# A nanobody against a DUF952 protein

The target is a DUF952 domain-containing protein from Pseudoalteromonas phenolica. Its site spans helices, strands and loops, mixing nonpolar side chains with polar and charged ones.

Target sequence: MKSAIYLILPRTQVADVLAQPFYITPSIESEGFIHACSELQIDYVVARFYEDKGPLALLKVDPDLITAEVKYEGATNNPELGLFPHIYGPLNTSAVVEVSELKYQ

Starting nanobody: EVQLLESGGGEVQPGGSLRLSCAASGFTFSDKAMSWYRQAPGKQREWVSMILKDGTTWYAESVKGRFTISRDNAKNTLYLQMSSLRAEDTAVYYCAKFKDSDWEWGAGAELYWGQGTLVTVKP

Structure prediction before any mutation:
């Protein structure tokens, strides 16, 4: 398996999201893609975008199962983080292979 | 106030065609992505298709090649042209858009949707 891709969601949304065959986000409208991250980027994303968003879940996505195009793009001023996976279109939820809780509650 | 009003549903034979319309008001239609969803009896609502303001489209695999989403920004109207209809396409069809203002990275988003229009494909 290629390196896993991760989505971060409020825990309260996970069941509803996974009940749908596809996951779509407003970022598809505004930017053309779903924001995702690699394992090493999780802490950065949580701190930057989810600091006070309550209990979170982590969805592990197998990139070999994603039907939309995935591009690694964007950067921070922190070179250790690398490029971010962007999913260009709706994500088939069948590509989600694991759900876990984030420990930073 | 966002209002979305679907029309064009009805009964059709297998292999037939229908065109659904969604009249939109209460927002700048040309600036927004629009989607169709459907809900079959006893099933969960499912996403069908999406069109961006620049005309980029996506389709659920179950309808790809048979359904065409389009928009007329001058009329504030979203369309779904359905062809080669099958019994499994029987559902209430909903027009939808994202609610304004609450962008979050990776978080699920809330939608506005209309009342729906029933499409019945006879067995």
């Amino acid at each position: 398996m290629k390196s896993a891709i991760y989505l971060i969601l409020p825990r309260t949304q996970v069941a509803d999201v996974l009940a749908q065959p596809f996951y779509i986000t407003p970022s598809i409208e505004s930017e053309g893609f779903i924001h995702a991250c690699s394992e090493l980027q999780i802490d950065y994303v949580v701190a930057r975008f989810y600091e006070d968003k309550g209990p979170l879940a982590l969805l592990k996505v197998d990139p070999d199962l994603i039907t939309a195009e995935v591009k690694y793009e964007g950067a921070t001023n922190n070179p250790e983080l690398g490029l971010f996976p962007h999913i260009y279109g709706p994500l088939n939820t069948s590509a989600v292979v694991e759900v876990s809780e984030l420990k930073y509650q | 106030e966002v209002q979305l009003l679907e029309s064009g549903g009805g009964e059709v034979q297998p292999g037939g065609s229908l065109r659904l319309s969604c009249a939109a008001s209460g927002f700048t239609f040309s600036d927004k992505a629009m989607s169709w969803y459907r809900q079959a009896p006893g099933k969960q609502r499912e996403w069908v298709s999406m069109i961006l303001k620049d005309g980029t489209t996506w389709y659920a695999e179950s309808v790809k090649g048979r359904f065409t989403i389009s928009r007329d920004n001058a009329k504030n109207t979203l369309y779904l042209q359905m062809s080669s209809l099958r019994a499994e396409d029987t559902a209430v069809y909903y027009c939808a858009k994202f609610k304004d203002s609450d962008w979050e990275w990776g978080a699920g988003a809330e939608l506005y949707w209309g009342q729906g229009t029933l499409v019945t494909v006879k067995p």

All structures and binding effects here are model predictions, and experiments might show otherwise. Numbering is sequential along each chain, without an antibody scheme, and residues belong to the binder unless labelled as the target's. Each mutant is made from, and compared with, the baseline: the best design so far.

## CDR3 and the CDR2 face

S101→T/W103→D changes two CDR3 residues: S101 has no lasting partner, and W103 rests on target P26. The mutant is predicted to bind on par with the baseline, which is kept. T101 now meets target P26, D103 forms a salt bridge with target K53, and W105 leaves target F84, so gains and losses may cancel.

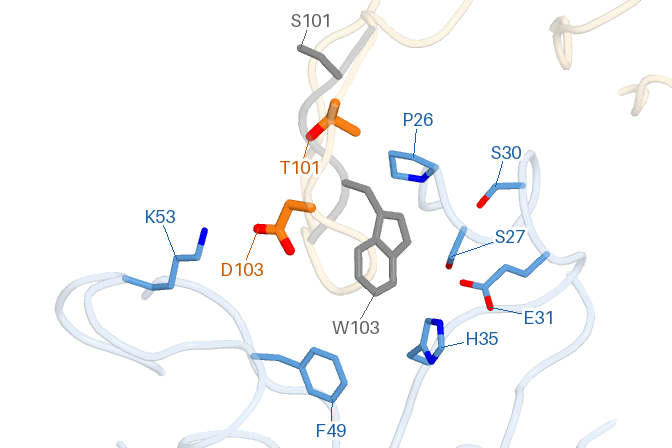
S101→T/W103→D near target P26 and K53, with old side chains gray, new ones orange and target residues blue. Only one of the repeated predictions is pictured each time, with dashes for its possible hydrogen bonds; the text follows the consensus of the predictions, so the two can differ.

L52→T/E104→D shortens a CDR2 leucine lying against target I28 and a CDR3 glutamate without steady contacts. The pair is predicted to be highly detrimental to binding. The mutant cannot be placed reliably, but threonine may cover the isoleucine less well.

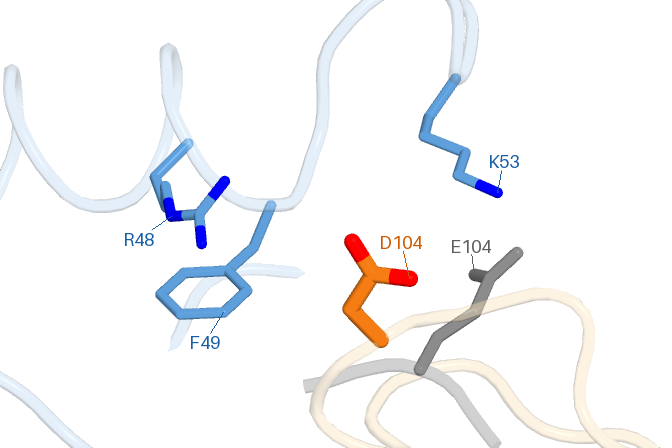
E104→D beside target R48, F49 and K53.

W105→L/G106→L replaces a tryptophan lodged among target H35, A36, V45, F49, Y50 and F84, and a glycine whose backbone hydrogen-bonds to target Y50. The computed effect is a reduction in binding. The new geometry is uncertain; leucine may underfill the aromatic pocket at 105 or restrict the loop at 106.

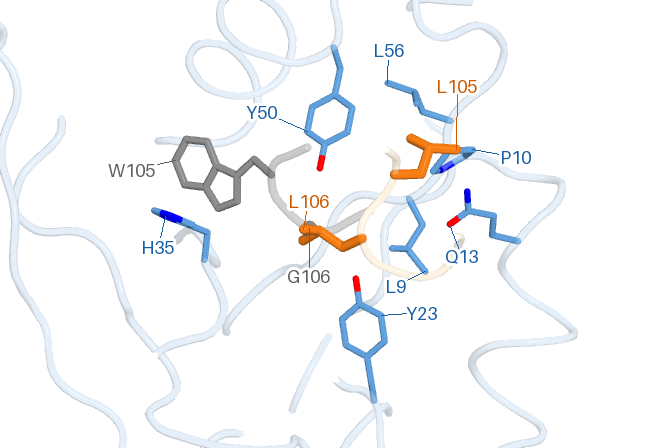
W105→L/G106→L laid onto the baseline pose, near target Y23, H35 and Y50.

In CDR2, M50→T/D54→S/W58→F alters two neighbors of target I28, along with the unengaged D54. W58 also covers target G89 and P90. The set is predicted to be strongly affinity-reducing. No dependable complex emerges, though smaller side chains at 50 and 58 would offer this patch less nonpolar surface.

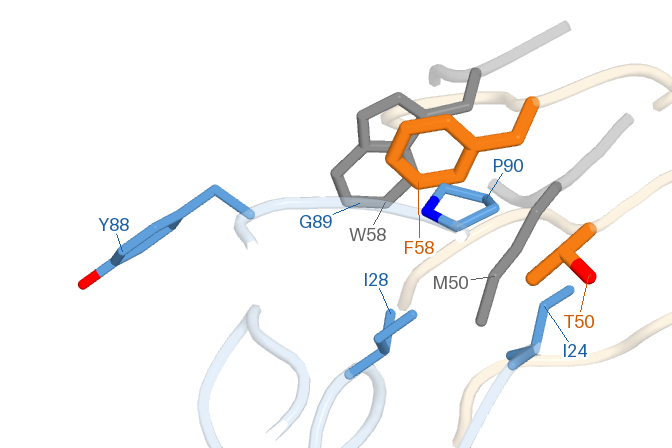
M50→T and W58→F with target I24, I28, G89 and P90.

S35→K/F98→P/W105→Y changes a CDR1 serine grazing target I24, a CDR3 ring spanning target I24, T25 and P26, and the pocket tryptophan. Binding is expected to be far looser. Without a trustworthy structure, a buried lysine charge, a lost ring and a poorer pocket fit all remain possible causes.

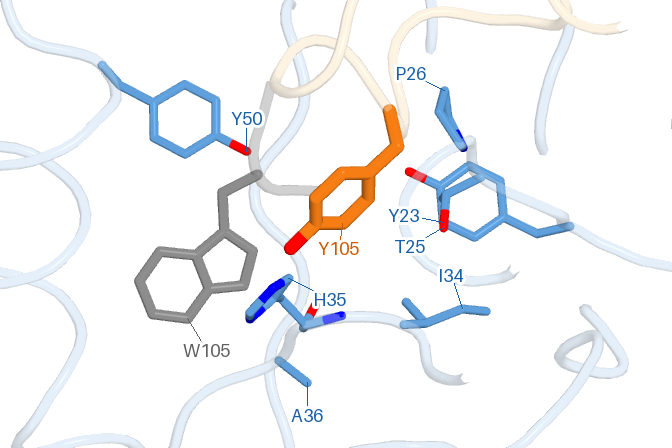
W105→Y laid onto the baseline pose, near target H35, A36 and Y50.

W58→F/W105→Y substitutes smaller aromatics for the tryptophans on the target's I28 patch and in its F49 pocket. The pair is predicted to harm binding. Its contacts are unresolved, but aromatic character alone seems insufficient at one or both positions.

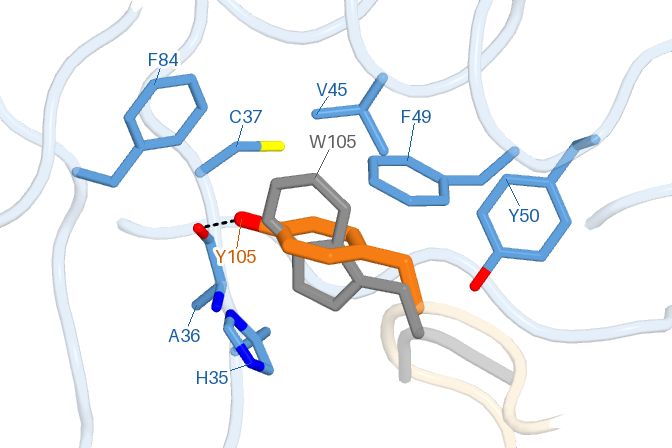
W105→Y among target H35, V45, F49, Y50 and F84.

## Around target E29 and the neighboring patches

K32→R/S101→T changes a CDR1 lysine that only brushes target E29, and the unengaged CDR3 serine. The predicted effect is a large improvement in binding, and this mutant becomes the baseline. R32 forms a salt bridge with target E29, while T101 lies against the same glutamate. Arginine's broad guanidinium group suits a carboxylate, although either mutation could contribute.

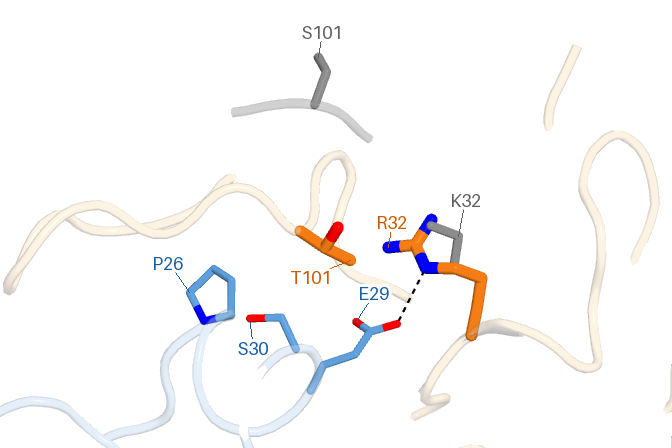
K32→R/S101→T near target P26, E29 and S30, with the old binder laid onto the new pose.

W58→Y/F98→T/G106→Y alters the ring over target I28 and Y88 to P90, the ring over target I24 to P26, and the glycine bonded to target Y50. Modelling marks it as strongly affinity-reducing. No clear arrangement results; lost nonpolar surface or crowding at 106 could be responsible.

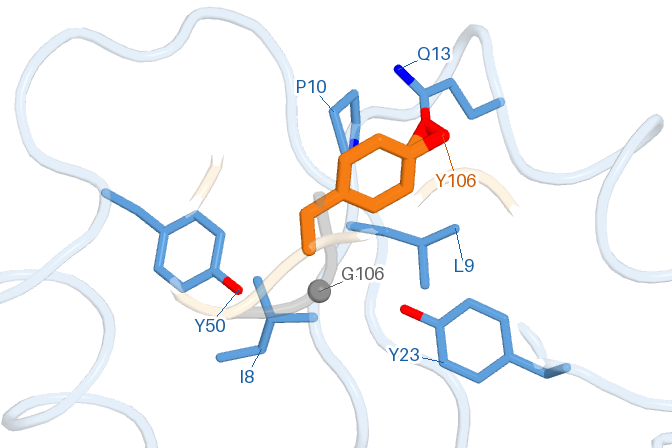
G106→Y near target L9, P10, Y23 and Y50.

## CDR3 beside target P10 and Q13

D100→P/A107→K replaces residues that lightly touch target P26 and Q13, respectively. The mutant is predicted to bind more tightly and becomes the baseline. P100 has no steady partner, while K107 leans on target P10. E46, M50 and F98 gain contacts with target P21, I24 and E29, respectively, but the R32 salt bridge and T101 contact with target E29 disappear. Proline may stiffen the loop, or lysine's long chain may add useful packing.

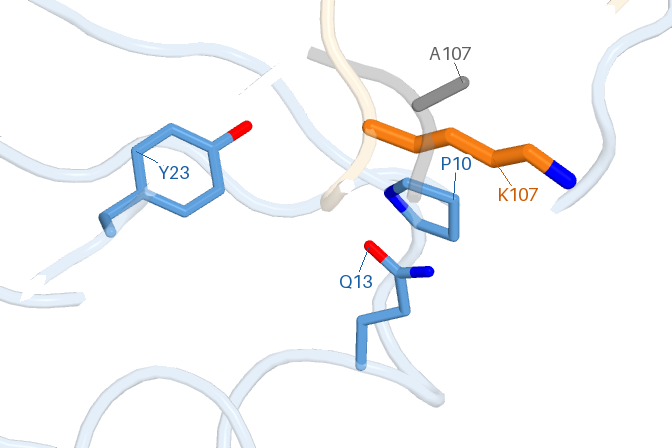
A107→K beside target P10, Q13 and Y23.

R32→K/K107→A reverts an arginine now just skimming target E29 and the lysine on target P10. The pair is predicted to be detrimental to binding. Both new residues make only glancing contacts, E104 loses a salt bridge with target R48, and G106 loses its bond to target Y50. The cost may therefore arise from a shift along CDR3.

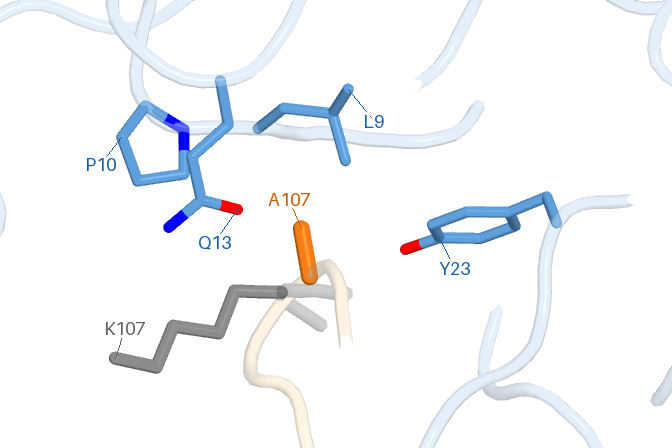
K107→A with target L9, P10, Q13 and Y23.

R32→K/K107→A/G108→L repeats those reversions and replaces a glycine whose backbone bonds to target Q13. The computed effect on binding is neutral, and the baseline stays. L108 keeps that bond and reaches target V17 and Y23, while the A107 backbone bonds to target Y23. Comparison with the previous mutant suggests that leucine offsets the reversions, perhaps through added packing.

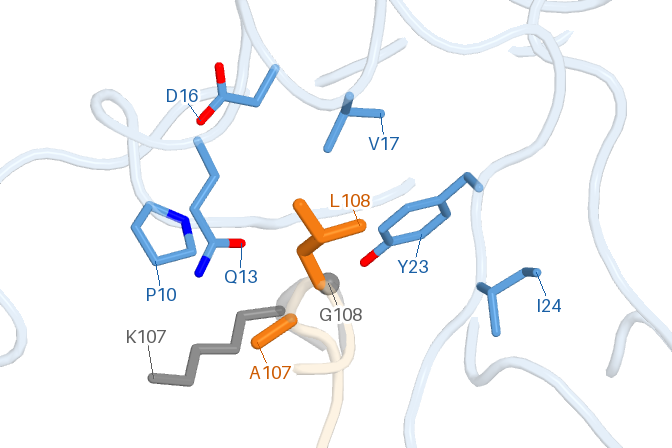
K107→A and G108→L near target Q13, V17 and Y23.

P100→D/G108→L/L111→F changes the same glycine and two CDR3 residues lacking steady contacts. It is predicted to be affinity-neutral and is not kept. L108 meets target Q13, V17 and Y23, while D100 and F111 graze target P26 and I24, respectively. R32 regains its salt bridge, but L52 leaves target I28 and W103 shifts, suggesting an even trade.

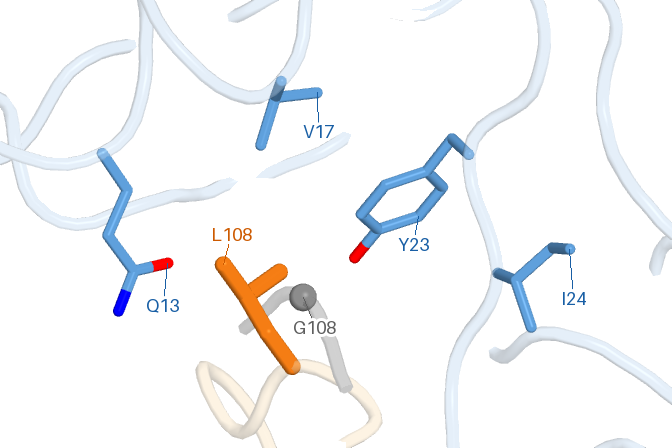
G108→L beside target Q13, V17, Y23 and I24.

## From the target's Y88 loop to its Q13 helix

W58→F/K107→A replaces the lysine on target P10 and a tryptophan that here both covers the target's I28 patch and hydrogen-bonds to its Y88 backbone. Predicted binding is far looser. A107 still touches target P10, but F58 retains only target G89 and P90, and W105, G106 and A109 lose hydrogen bonds. Phenylalanine lacks the indole's reach and NH donor, which plausibly explains part of the loss.

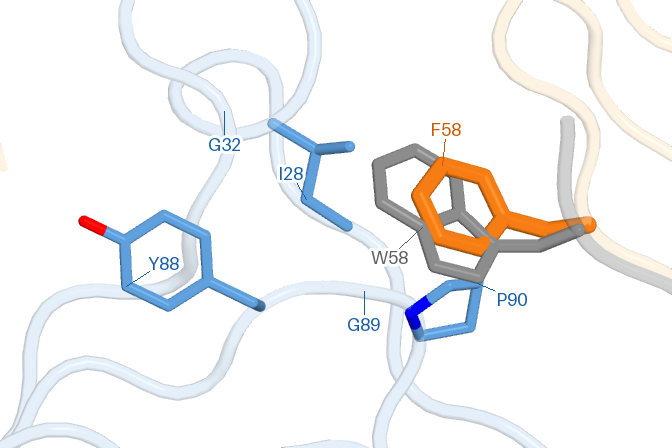
W58→F with target I28, Y88, G89 and P90.

K107→A/G108→N/L111→F changes the lysine on target P10, the glycine bonded to target Q13 and the unengaged leucine. The set is predicted to benefit binding and becomes the baseline. N108 keeps the backbone bond and adds contact with target V17. A107 and F111 touch the target only faintly, and W105 loses a hydrogen bond to target H35. The added contact may help, but these small changes do not fully explain the gain.

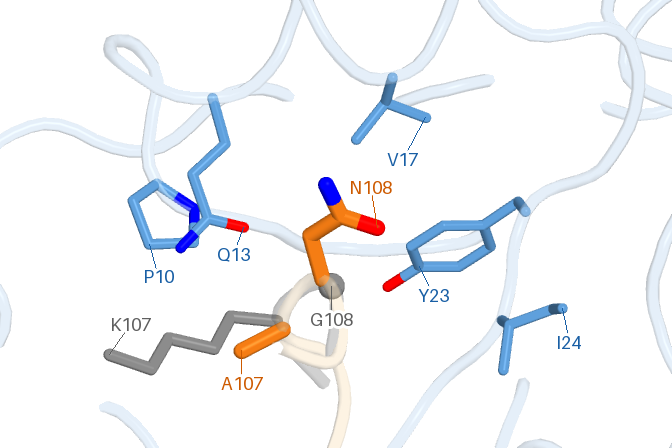
K107→A and G108→N near target P10, Q13, V17 and Y23.

## The stretch from target I24 to E29

W58→Y/F98→T replaces the tryptophan bridging target I28 and Y88, and the ring against target I24, P26 and E29. The modelled effect is a large reduction in binding. Y58 loses target I28 and the backbone bond; T98 keeps target P26 and hydrogen-bonds to target E29 but loses target I24. The new polar contact apparently cannot repay these losses.

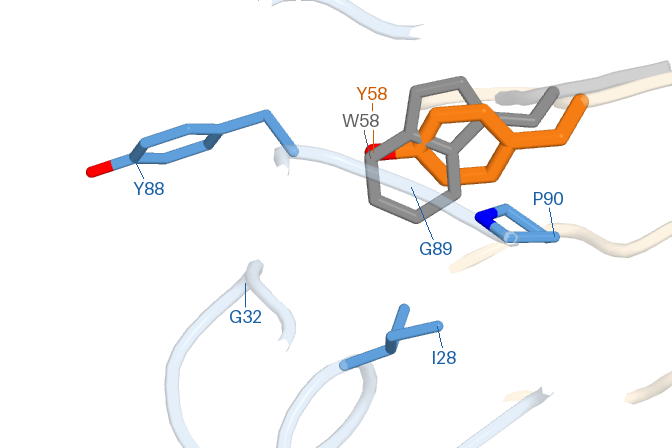
W58→Y beside target I28, Y88, G89 and P90.

F98→R/A107→S changes that same phenylalanine and an alanine loosely bordering target Q13 and Y23 to P26. It is computed to be strongly affinity-reducing. The binding mode is uncertain, but a charged arginine probably suits the nonpolar surface of target I24 and P26 poorly.

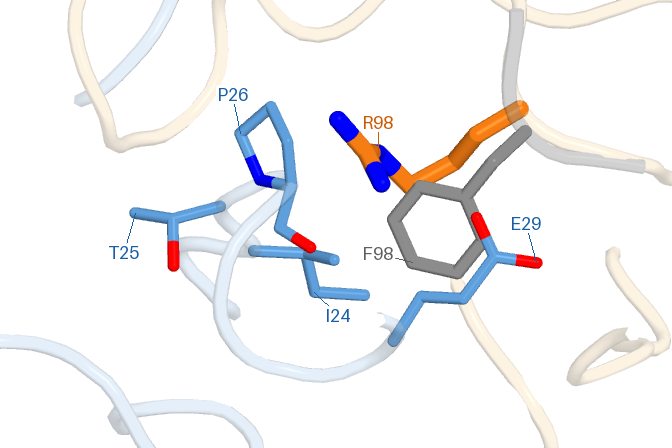
F98→R laid onto the baseline pose, near target I24, P26 and E29.

A33→R/N108→T/F111→V alters a CDR1 alanine nestled against target E29 and bonded to it through the backbone, the asparagine at target Q13 and V17, and the ring grazing target I24. The mutant is expected to bind far more loosely. No reliable placement is found; arginine may crowd position 33, or branched threonine may distort CDR3.

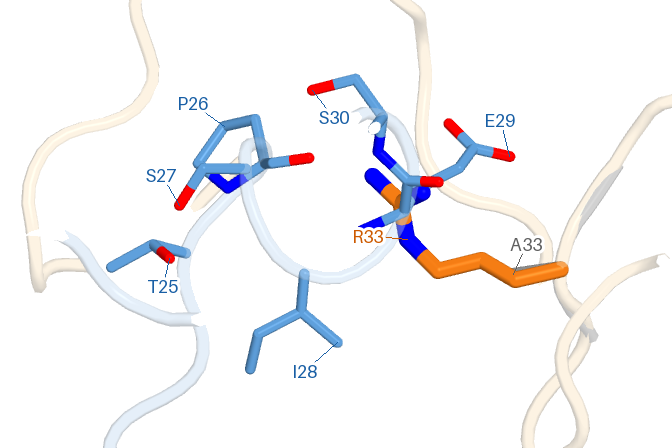
A33→R laid onto the baseline pose, near target P26, I28 and E29.

## The whole interface

The best design carries K32→R/D100→P/S101→T/G108→N/L111→F and is predicted to bind far better than the start.

Final sequence: EVQLLESGGGEVQPGGSLRLSCAASGFTFSDRAMSWYRQAPGKQREWVSMILKDGTTWYAESVKGRFTISRDNAKNTLYLQMSSLRAEDTAVYYCAKFKPTDWEWGANAEFYWGQGTLVTVKP

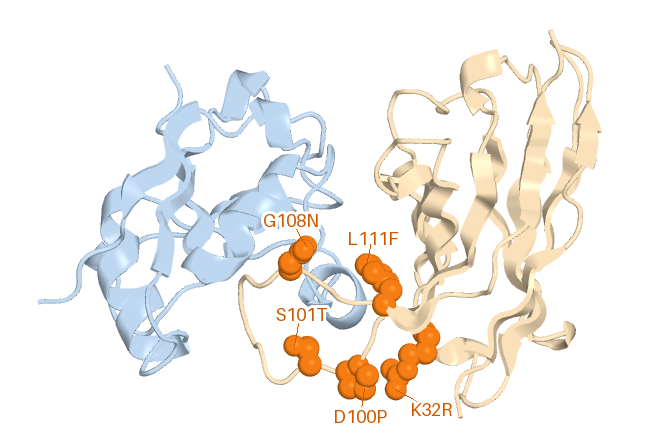
The final complex, with the target pale blue, the binder pale orange and side chains that differ from the start as orange spheres.

The predictions favor large aromatic anchors, although each was varied only alongside other mutations. W58 covers target I28 and bonds to the target's Y88 backbone, F98 lies over target I24 and P26, and W105 fills the pocket lined by target H35, F49 and Y50. Nonpolar W47, M50 and L52 extend the cover across target F22, I24 and I28.

Around these anchors, the favored designs keep small residues at 33 and 106, whose backbones bond to target E29 and Y50, and an acidic E104 near target R48. Arginine at 32 with threonine at 101 is favored as a pair, while 100, 107, 108 and 111 allow more variety. The predictions disfavor combinations that shrink the anchors, even to other aromatics, put polar side chains at 50, 52 or 98, or add bulk at 33 or 106.